Substitutions in an antibody Fv against a Blautia DUF5659 protein

The target is a DUF5659 domain-containing protein from Blautia.

Target sequence: MQKKFQKAGLIKMNDLKLNKELYKYEDIILVTKVFSHLALIEVEEDNNYWKCRFKNCRYNTEQTELEFENYLIDYINSKGRKNDHL

Starting Fv, numbered sequentially along each chain: VH: QVQLVQSGAEVKKPGSSVKVSCKASGGRFRIYPVSWVRQAPGQGLEWMGGIYPRFGAANYAQKFQGRVTITADESTSTAYMELSSLRSEDTAVYYCARKDPEIDLETDEAYESPWIWGQGTTVTVSS VL: QSALTQPASVSASPGQSITISCTGTSSNIGGGHSVSWYQQHPGKAPKLLIFDDSKRASGVSHRFSGSKSGNTASLTISGLQAEDEADYYCASETDSDTIVFGTGTKVTVL

Here is the predicted structure of the unmutated complex.
């Protein structure tokens, strides 16, 4: 499963910010494991956000962040979680 | 469960090209790899290359570099493998395969999935 | 990419156990990458037996087991039956995001 990713010569590191009121840490960490073939994703706590730093992305970073967030939303919805988070 | 359905058998002349399709049903096609594997009569399994459909990035085995093109069409959930400059030794069964790492909704755990294989496409190259 | 090394053939009598070795390198099996095993009868497509080193695919008999240590993976078939006569292939993922197959082993039931 583990794959080496080559850093580009000039790297733009974009943090994906996930509102702590909408997203749980454990859900985020689980999805980072699914995406391990695409990026090394480090999660840091901020006052209002979970900050997800995408490192060593195999492909376009911004697209990877989009797909990660889409997967996370789909996962949360699949668990049947509803109004309790809004 | 993902199912992979490949296009039908082909008979080709040397020097021509063949394009085999692999349509996926179920699962997320976009970010998981699709691989192509072949097996000539009496020979072992041979990986040709693969693609991550969403990113459009293909990776090829060195033996096939320059002769194989692997593509994907997200709108139809279909991957393609095109092999050019066909020779008699390209006579083989060609398989697509896909792996879908997922989260198990009952256990909330990430898991490795097995590679799911298509039914195979026989390509015969003869004079 | 060199193929994973398997014995060309193995034979045993019904009811015996056999083990098929599959030896790679630190860039594949030895690097902690997942190993799978396939069974192939003549004229038929390969059938997955084992994935993730030791997990049996759905519907596969408990007579088949897989293990991995260092650079070597092993498939064991216990209680050998006539229908187990087939070709067997290992496969491993690699550090290069490729897949490498073993050379194949013909199992003969005597």
């Amino acid at each position: 499963m583990q794959k080496k990713f080559q850093k580009a010569g000039l790297i733009k590191m974009n943090d994906l910010k996930l509102n702590k009121e909408l997203y749980k840490y454990e859900d985020i960490i689980l999805v980072t494991k699914v995406f391990s073939h695409l990026a090394l994703i480090e999660v840091e706590e901020d006052n209002n956000y979970w900050k997800c730093r995408f490192k060593n992305c195999r492909y376009n970073t911004e697209q990877t962040e989009l797909e990660f967030e889409n997967y996370l939303i789909d996962y949360i919805n699949s668990k049947g979680r509803k109004n309790d988070h809004l | 469960q993902v199912q992979l359905v490949q296009s039908g058998a082909e008979v080709k002349k040397p020097g021509s090209s063949v394009k085999v399709s692999c349509k996926a049903s179920g699962g997320r096609f976009r970010i998981y790899p699709v691989s192509w594997v072949r097996q000539a009569p009496g020979q072992g399994l041979e990986w040709m290359g693969g693609i991550y459909p969403r990113f459009g990035a293909a990776n090829y085995a060195q033996k096939f570099q320059g002769r194989v093109t692997i593509t994907a069409d997200e709108s139809t959930s279909t991957a393609y493998m095109e092999l050019s400059s066909l020779r008699s030794e390209d006579t083989a069964v060609y398989y697509c395969a896909r792996k879908d790492p997922e989260i198990d909704l009952e256990t909330d755990e990430a898991y490795e999935s097995p590679w799911i294989w298509g039914q195979g496409t026989t390509v015969t190259v003869s004079s | 990419q060199s193929a994973l090394t398997q014995p060309a053939s193995v034979s045993a009598s019904p009811g015996q156990s056999i083990t098929i070795s599959c030896t790679g390198t630190s860039s594949n099996i030895g690097g902690g990458h997942s190993v799978s095993w396939y069974q192939q009868h003549p004229g038929k497509a390969p059938k997955l037996l084992i994935f993730d080193d030791s997990k049996r695919a759905s519907g596969v008999s408990h007579r088949f087991s897989g293990s991995k240590s260092g650079n070597t993976a092993s498939l064991t078939i216990s209680g050998l039956q006539a229908e187990d006569e087939a070709d067997y292939y290992c496969a491993s993922e690699t550090d290069s995001d490729t897949i490498v197959f073993g050379t194949g082993t013909k199992v003969t039931v005597l």

All structures and outcomes described here are computed rather than measured, and reflect an assessment of each modelled interface.

The first variant carries VL D95T, in CDR-L3, and is predicted to be neutral. The aspartate has no stable contact with the target, so there may be little to lose by replacing it. The model cannot place this variant reliably, which leaves the role of the threonine unknown. The starting design remains the parent sequence, on which further substitutions are made.

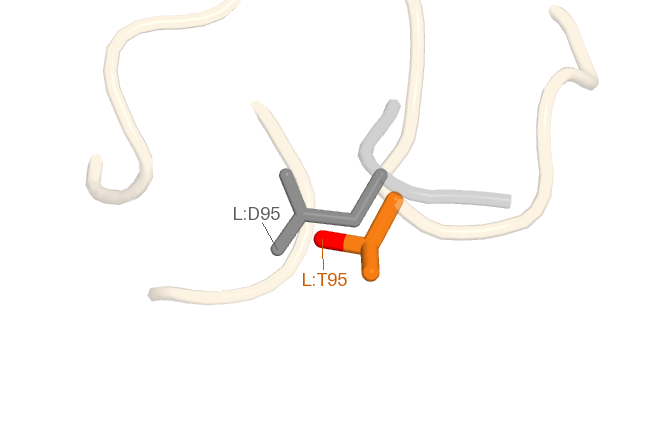
VL D95T has no target residue near enough to draw; in the close-ups, old side chains are gray, new ones orange and target residues blue. Each close-up shows one of several predicted models, with close polar atoms joined by dashes; the text goes by what most predictions agree on, which may be fewer bonds.

Combining VH R30K, F55A and E109L gives a predicted loss. In the parent, VH R30 forms a salt bridge with target E67, VH F55 rests against target L38, Y59, Q63 and T64, and VH E109 only grazes target L30. Stripping a well-packed aromatic ring down to a methyl group is a plausible cause, but the variant's pose is uncertain and none of the three substitutions is isolated.

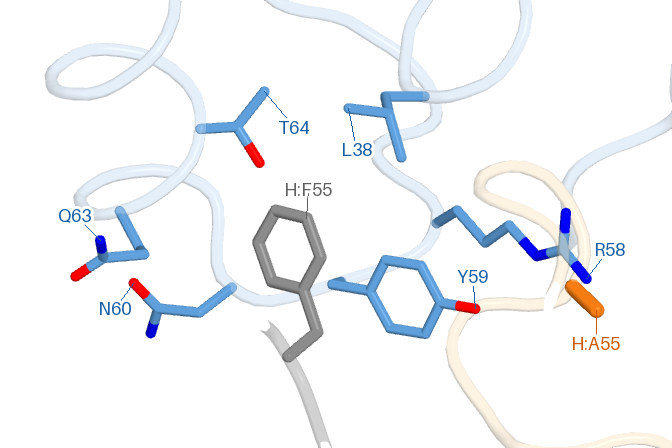
VH F55A, with the variant overlaid on the parent's pose, beside target L38, R58, Y59, N60, Q63 and T64.

A variant with VH R28Y, VH D108Y and VL H33Y scores level with the parent sequence. Beforehand, VH R28 lies against target Y71 and pairs with target D74, VH D108 hydrogen-bonds to target Y75, and VL H33 brushes target M1. No dependable pose emerges, so it is unclear whether the tyrosines replace these interactions.

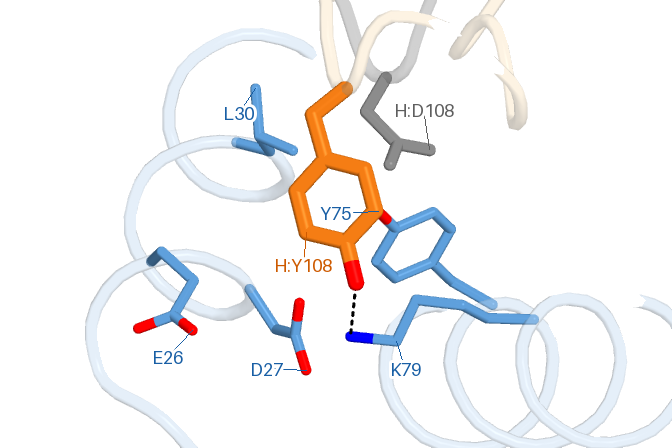
VH D108Y with target E26, D27, L30, Y75 and K79.

Together, VH Y52Q, I103W and L105Y are expected to leave affinity about the same. In CDR-H2, VH Y52 originally meets target H37, L38, R58 and Y59. In CDR-H3, VH I103 covers target L30, V31, V34, Y71 and Y75, while VH L105 lies on target Y75 and S78. The old contacts do not explain why such extensive changes register so little, and the new arrangement is too uncertain to interpret.

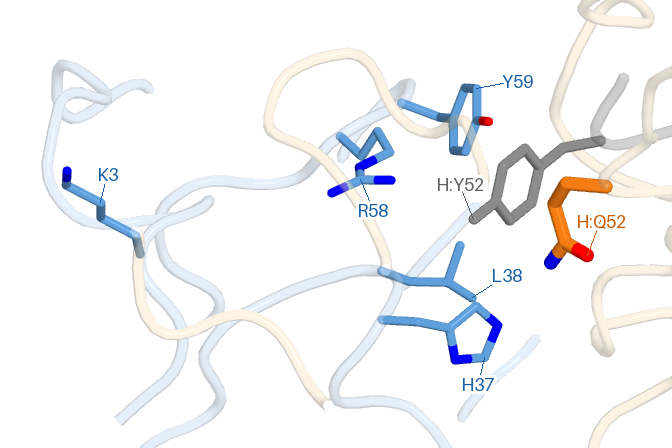
VH Y52Q with target K3, H37, L38, R58 and Y59.

VH P101W, a single substitution in CDR-H3, produces a large predicted gain. The proline scarcely reaches target V34 and Y71, whereas the tryptophan packs against target V34 and H37. Its broad indole ring probably covers helical surface that proline leaves open, and suits both an aliphatic neighbor and a histidine ring. The gain comes even though VH I103 loses contact with target V31. This variant becomes the parent sequence.

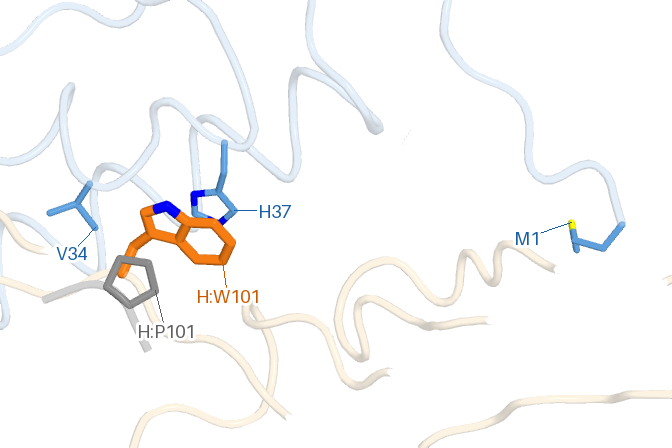
VH P101W with target M1, V34 and H37.

On this background, VH I31L in CDR-H1 is predicted to be neutral and is not retained. Isoleucine contacts target F35 and E67, while leucine contacts target F35 and Y71. VH Y52 gains a hydrogen bond to target H37, but VH R28, R30 and A110 lose their respective contacts with target Y71, E67 and K33. The isomer seems to redistribute interactions without net benefit.

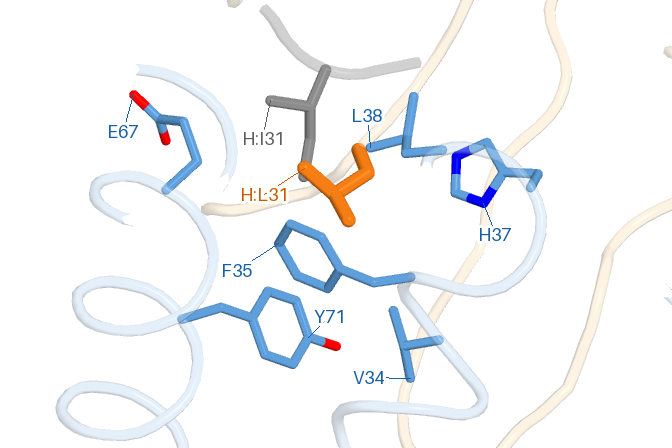
VH I31L with target V34, F35, H37, L38, E67 and Y71.

With VH Y52T, the Fv is about as likely to bind as its parent, by the model. The tyrosine spans target H37, L38, R58 and Y59 and hydrogen-bonds to R58; the smaller threonine packs against and hydrogen-bonds to target Y59 alone. Meanwhile VH Y32 picks up target H37, and VH A57 loses its packing on target Y59. The new contacts may compensate for the missing ring. The parent keeps its tyrosine.

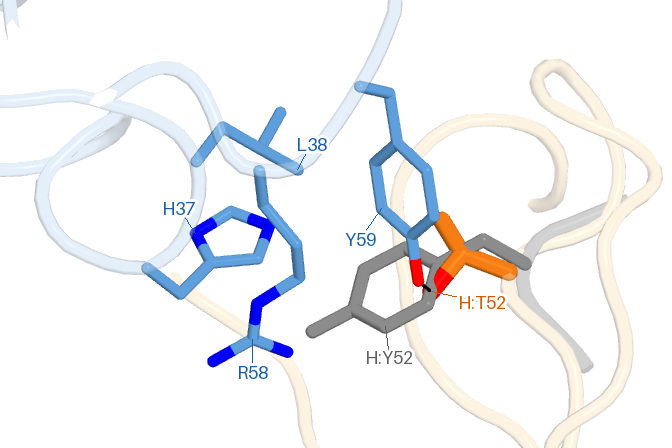
VH Y52T with target H37, L38, R58 and Y59.

The combination of VH Y32D, Y52W and E109W scores far below the parent sequence. VH position 32 gives up a marginal contact with target Y71, and VH position 109 stays at the fringe of target L30. VH W52 still covers target H37, L38 and Y59, but loses R58 and hydrogen-bonds to Y59 instead. These modest differences do not clearly account for so large a drop, although added bulk or the new charge could contribute.

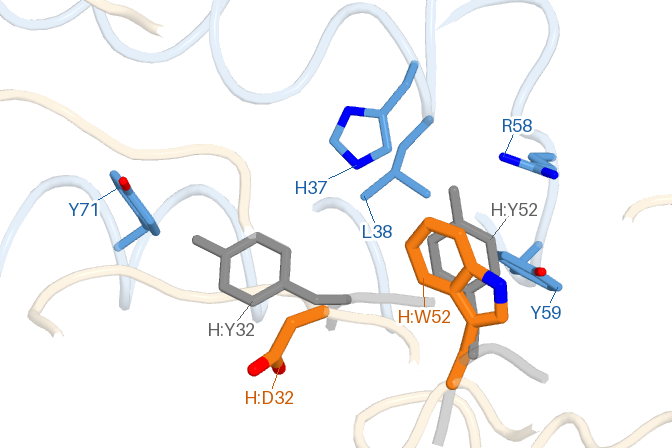
VH Y52W and Y32D with target H37, L38, R58, Y59 and Y71.

Introducing VH R30G, Y32S and E109T brings neither a predicted gain nor a loss. The glycine removes the salt bridge to target E67, and VH I31 also loses its packing on that residue. The serine has no persistent partner, and the threonine, like the glutamate before it, just skims target L30. The VH R30 salt bridge therefore appears dispensable, unless the other substitutions mask its loss.

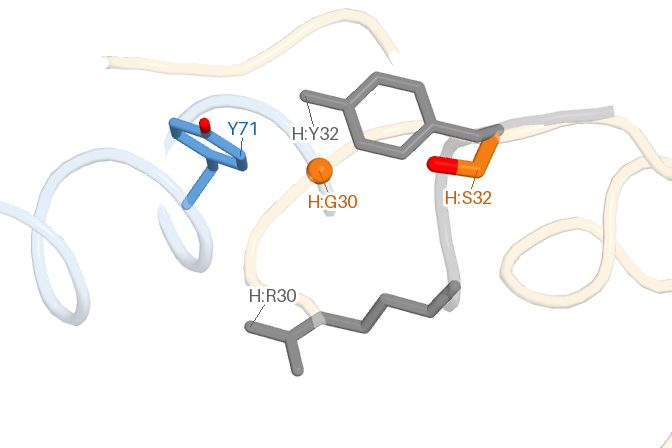
VH R30G and Y32S with target Y71, the parent binder overlaid on the variant's pose.

VH R28D, A57G and E102V, made together, are expected to reduce affinity sharply. VH position 28 no longer reaches target Y71, the glycine retains only a trace of the alanine's contact with target Y59, and the valine side chain cannot make the glutamate's hydrogen bond to target Y71. The backbone hydrogen bond from VH I103 to that tyrosine also disappears, as does the packing of VH I31 on target E67. Several losses converge on target Y71, suggesting that it is an important anchor, though no single substitution can be blamed.

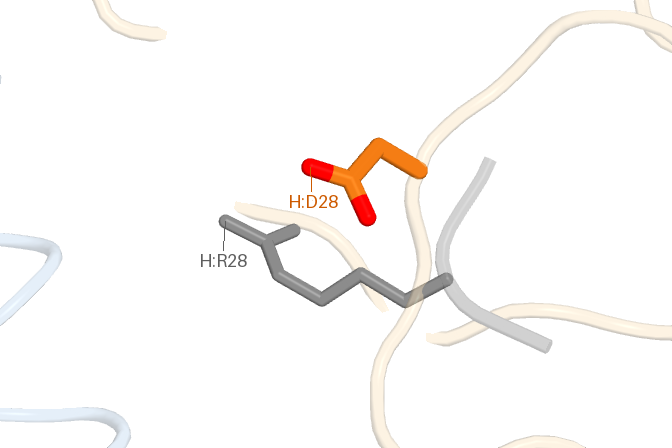
VH R28D, with the parent binder overlaid on the variant's pose and no target residue near enough to draw.

VH W101A is predicted to be strongly deleterious. Like the original proline, alanine makes only glancing contact with target V34 and Y71, and the tryptophan's packing against target V34 and H37 is gone. VH Y32 now contacts target H37, evidently without making up the difference. Two small residues thus fare far worse than tryptophan here, which supports the inference that this position needs a side chain large enough to reach the helix.

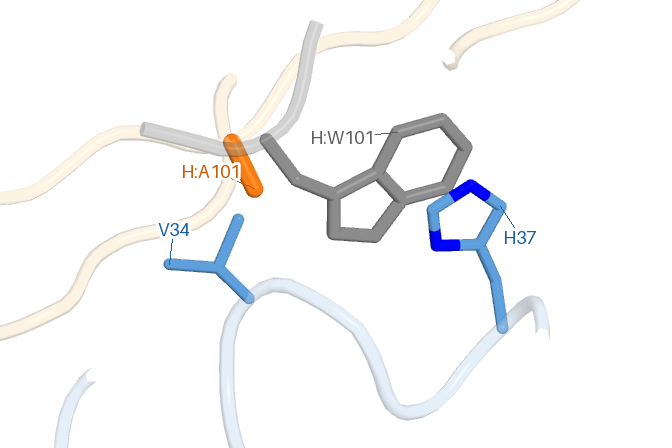
VH W101A with target V34 and H37.

The CDR-H3 substitution VH D108N scores about the same as the parent sequence and is not carried forward. Aspartate and asparagine both hydrogen-bond to target Y75. A tyrosine hydroxyl can partner either a carboxylate or an amide, so the negative charge appears unnecessary.

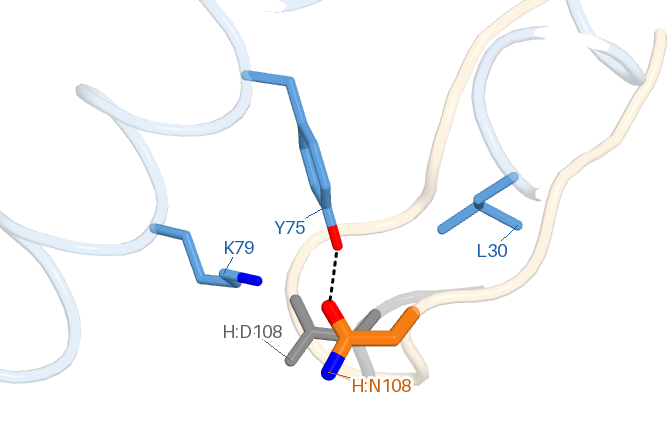
VH D108N with target L30, Y75 and K79.

VH E102D, in the same loop, is expected to enhance affinity. Both acids hydrogen-bond to target Y71, and the variant actually loses the packing of VH R28 on that tyrosine and the salt bridge between VH R30 and target E67. The contacts alone therefore do not explain the gain. One possibility is that aspartate, shorter by a methylene group, makes the same bond with less flexibility to give up. The parent sequence now carries both VH W101 and D102.

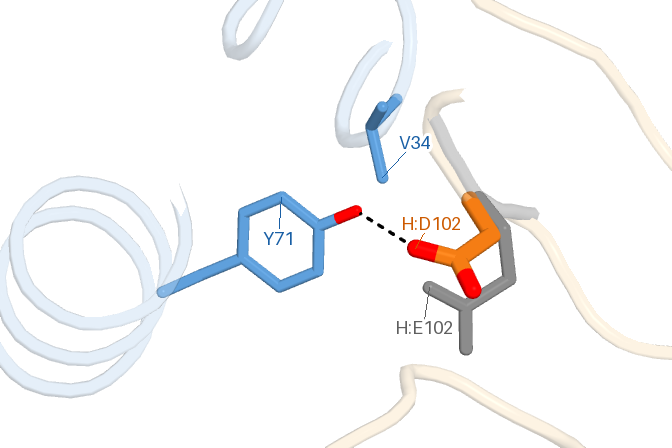
VH E102D with target V34 and Y71.

A variant bearing VH I31S, L105D and E106W is much less likely to bind, by the model. In the current parent, VH I31 sits against target F35 and Y71, whereas serine merely grazes target E67. VH D105 preserves a backbone hydrogen bond to target K82 but forfeits the leucine's packing on target Y75 and S78. VH W106 loses the glutamate's salt bridge to target K82, and a backbone hydrogen bond between VH R54 and target Q63 also goes. Making two hydrophobic contact residues polar is probably costly, although that cost cannot be separated from the other losses.

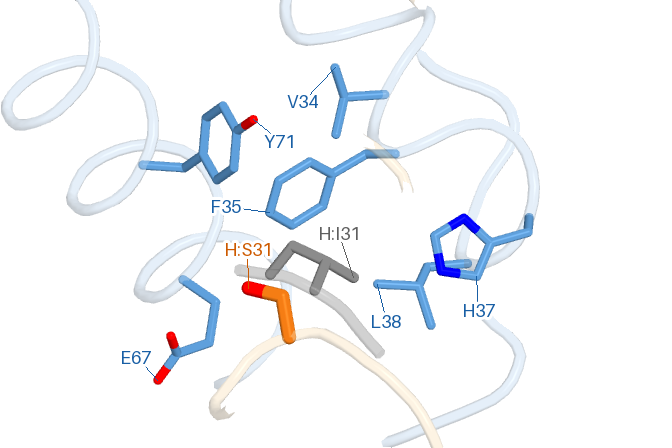
VH I31S with target V34, F35, H37, L38, E67 and Y71.

VH I31L, now made in the presence of VH D102, is predicted to be neutral. The pose shifts, but leucine engages target F35 and Y71 as isoleucine does. These aromatic residues seem to accept either branched hydrocarbon, and the parent sequence is unchanged.

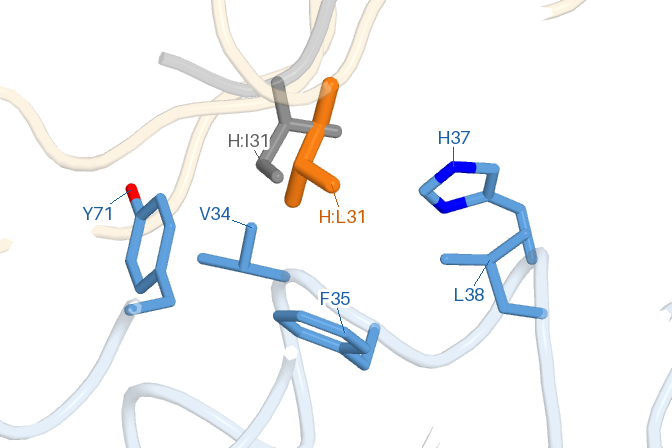
VH I31L with target V34, F35, H37, L38 and Y71.

Joining VH I31L with VH P33I and D108G is predicted to be beneficial. The leucine maintains contact with target F35 and Y71, while neither proline nor isoleucine at VH position 33 has a steady target partner. The glycine gives up the hydrogen bond to target Y75 and only brushes target L30, and VH R30 gains packing against target Y71. Because leucine alone is neutral, the gain presumably involves the other substitutions or their combination with it, perhaps through altered loop shape. All three are retained.

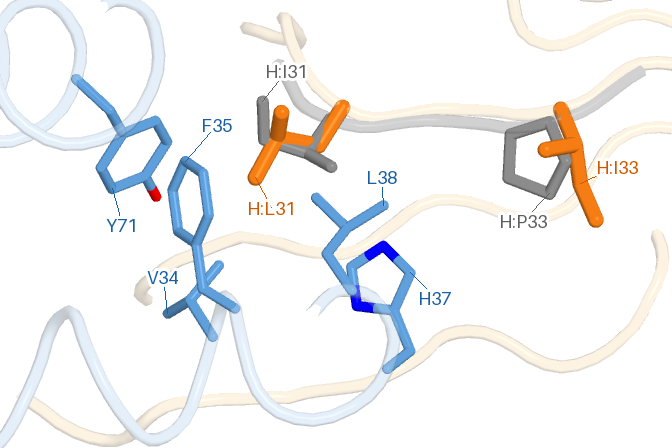
VH I31L and P33I with target V34, F35, H37, L38 and Y71.

The best design overall carries VH I31L, P33I, P101W, E102D and D108G, with VL unchanged. It scores far above the starting design, and its interface is predicted with confidence.

Final sequence: VH: QVQLVQSGAEVKKPGSSVKVSCKASGGRFRLYIVSWVRQAPGQGLEWMGGIYPRFGAANYAQKFQGRVTITADESTSTAYMELSSLRSEDTAVYYCARKDWDIDLETGEAYESPWIWGQGTTVTVSS VL: QSALTQPASVSASPGQSITISCTGTSSNIGGGHSVSWYQQHPGKAPKLLIFDDSKRASGVSHRFSGSKSGNTASLTISGLQAEDEADYYCASETDSDTIVFGTGTKVTVL

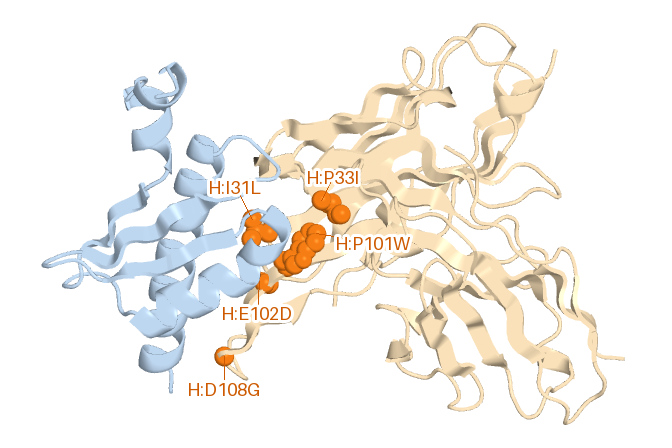
The whole final complex, with the target pale blue, the binder pale orange and side chains that differ from the start shown as orange spheres.

Against this target, the predictions favor hydrophobic coverage of the helical surface, supported by hydrogen bonds to target Y71. The clearest preference is for a large aromatic side chain at VH position 101, where tryptophan lies against target H37. At VH position 102, aspartate is preferred to glutamate as a partner for target Y71. Either isoleucine or leucine serves at VH position 31, against target F35 and Y71.

The rest of the modelled interface rests on positions whose preferences are less well isolated. VH I103 and L105 supply aliphatic packing across target L30, V34, Y71, Y75 and S78, and VH F55 lays an aromatic ring on the patch around target L38 and Y59. VH Y52 adjoins that patch, although threonine does about as well there. Salt bridges join VH R54 to target E67 and VL D97 to target R58, but neither is tested by substitution.

The predictions disfavor small residues at VH position 101. With less certainty, since the evidence comes from combined substitutions, they also disfavor truncating VH F55, placing small polar residues at VH positions 31 and 105, removing the hydrogen bonds to target Y71, and combining VH D32 with tryptophans at VH positions 52 and 109. By contrast, the VH R30 salt bridge and the VH D108 hydrogen bond are both absent from the best design, so the predictions leave room to trade these polar contacts while the central packing is preserved.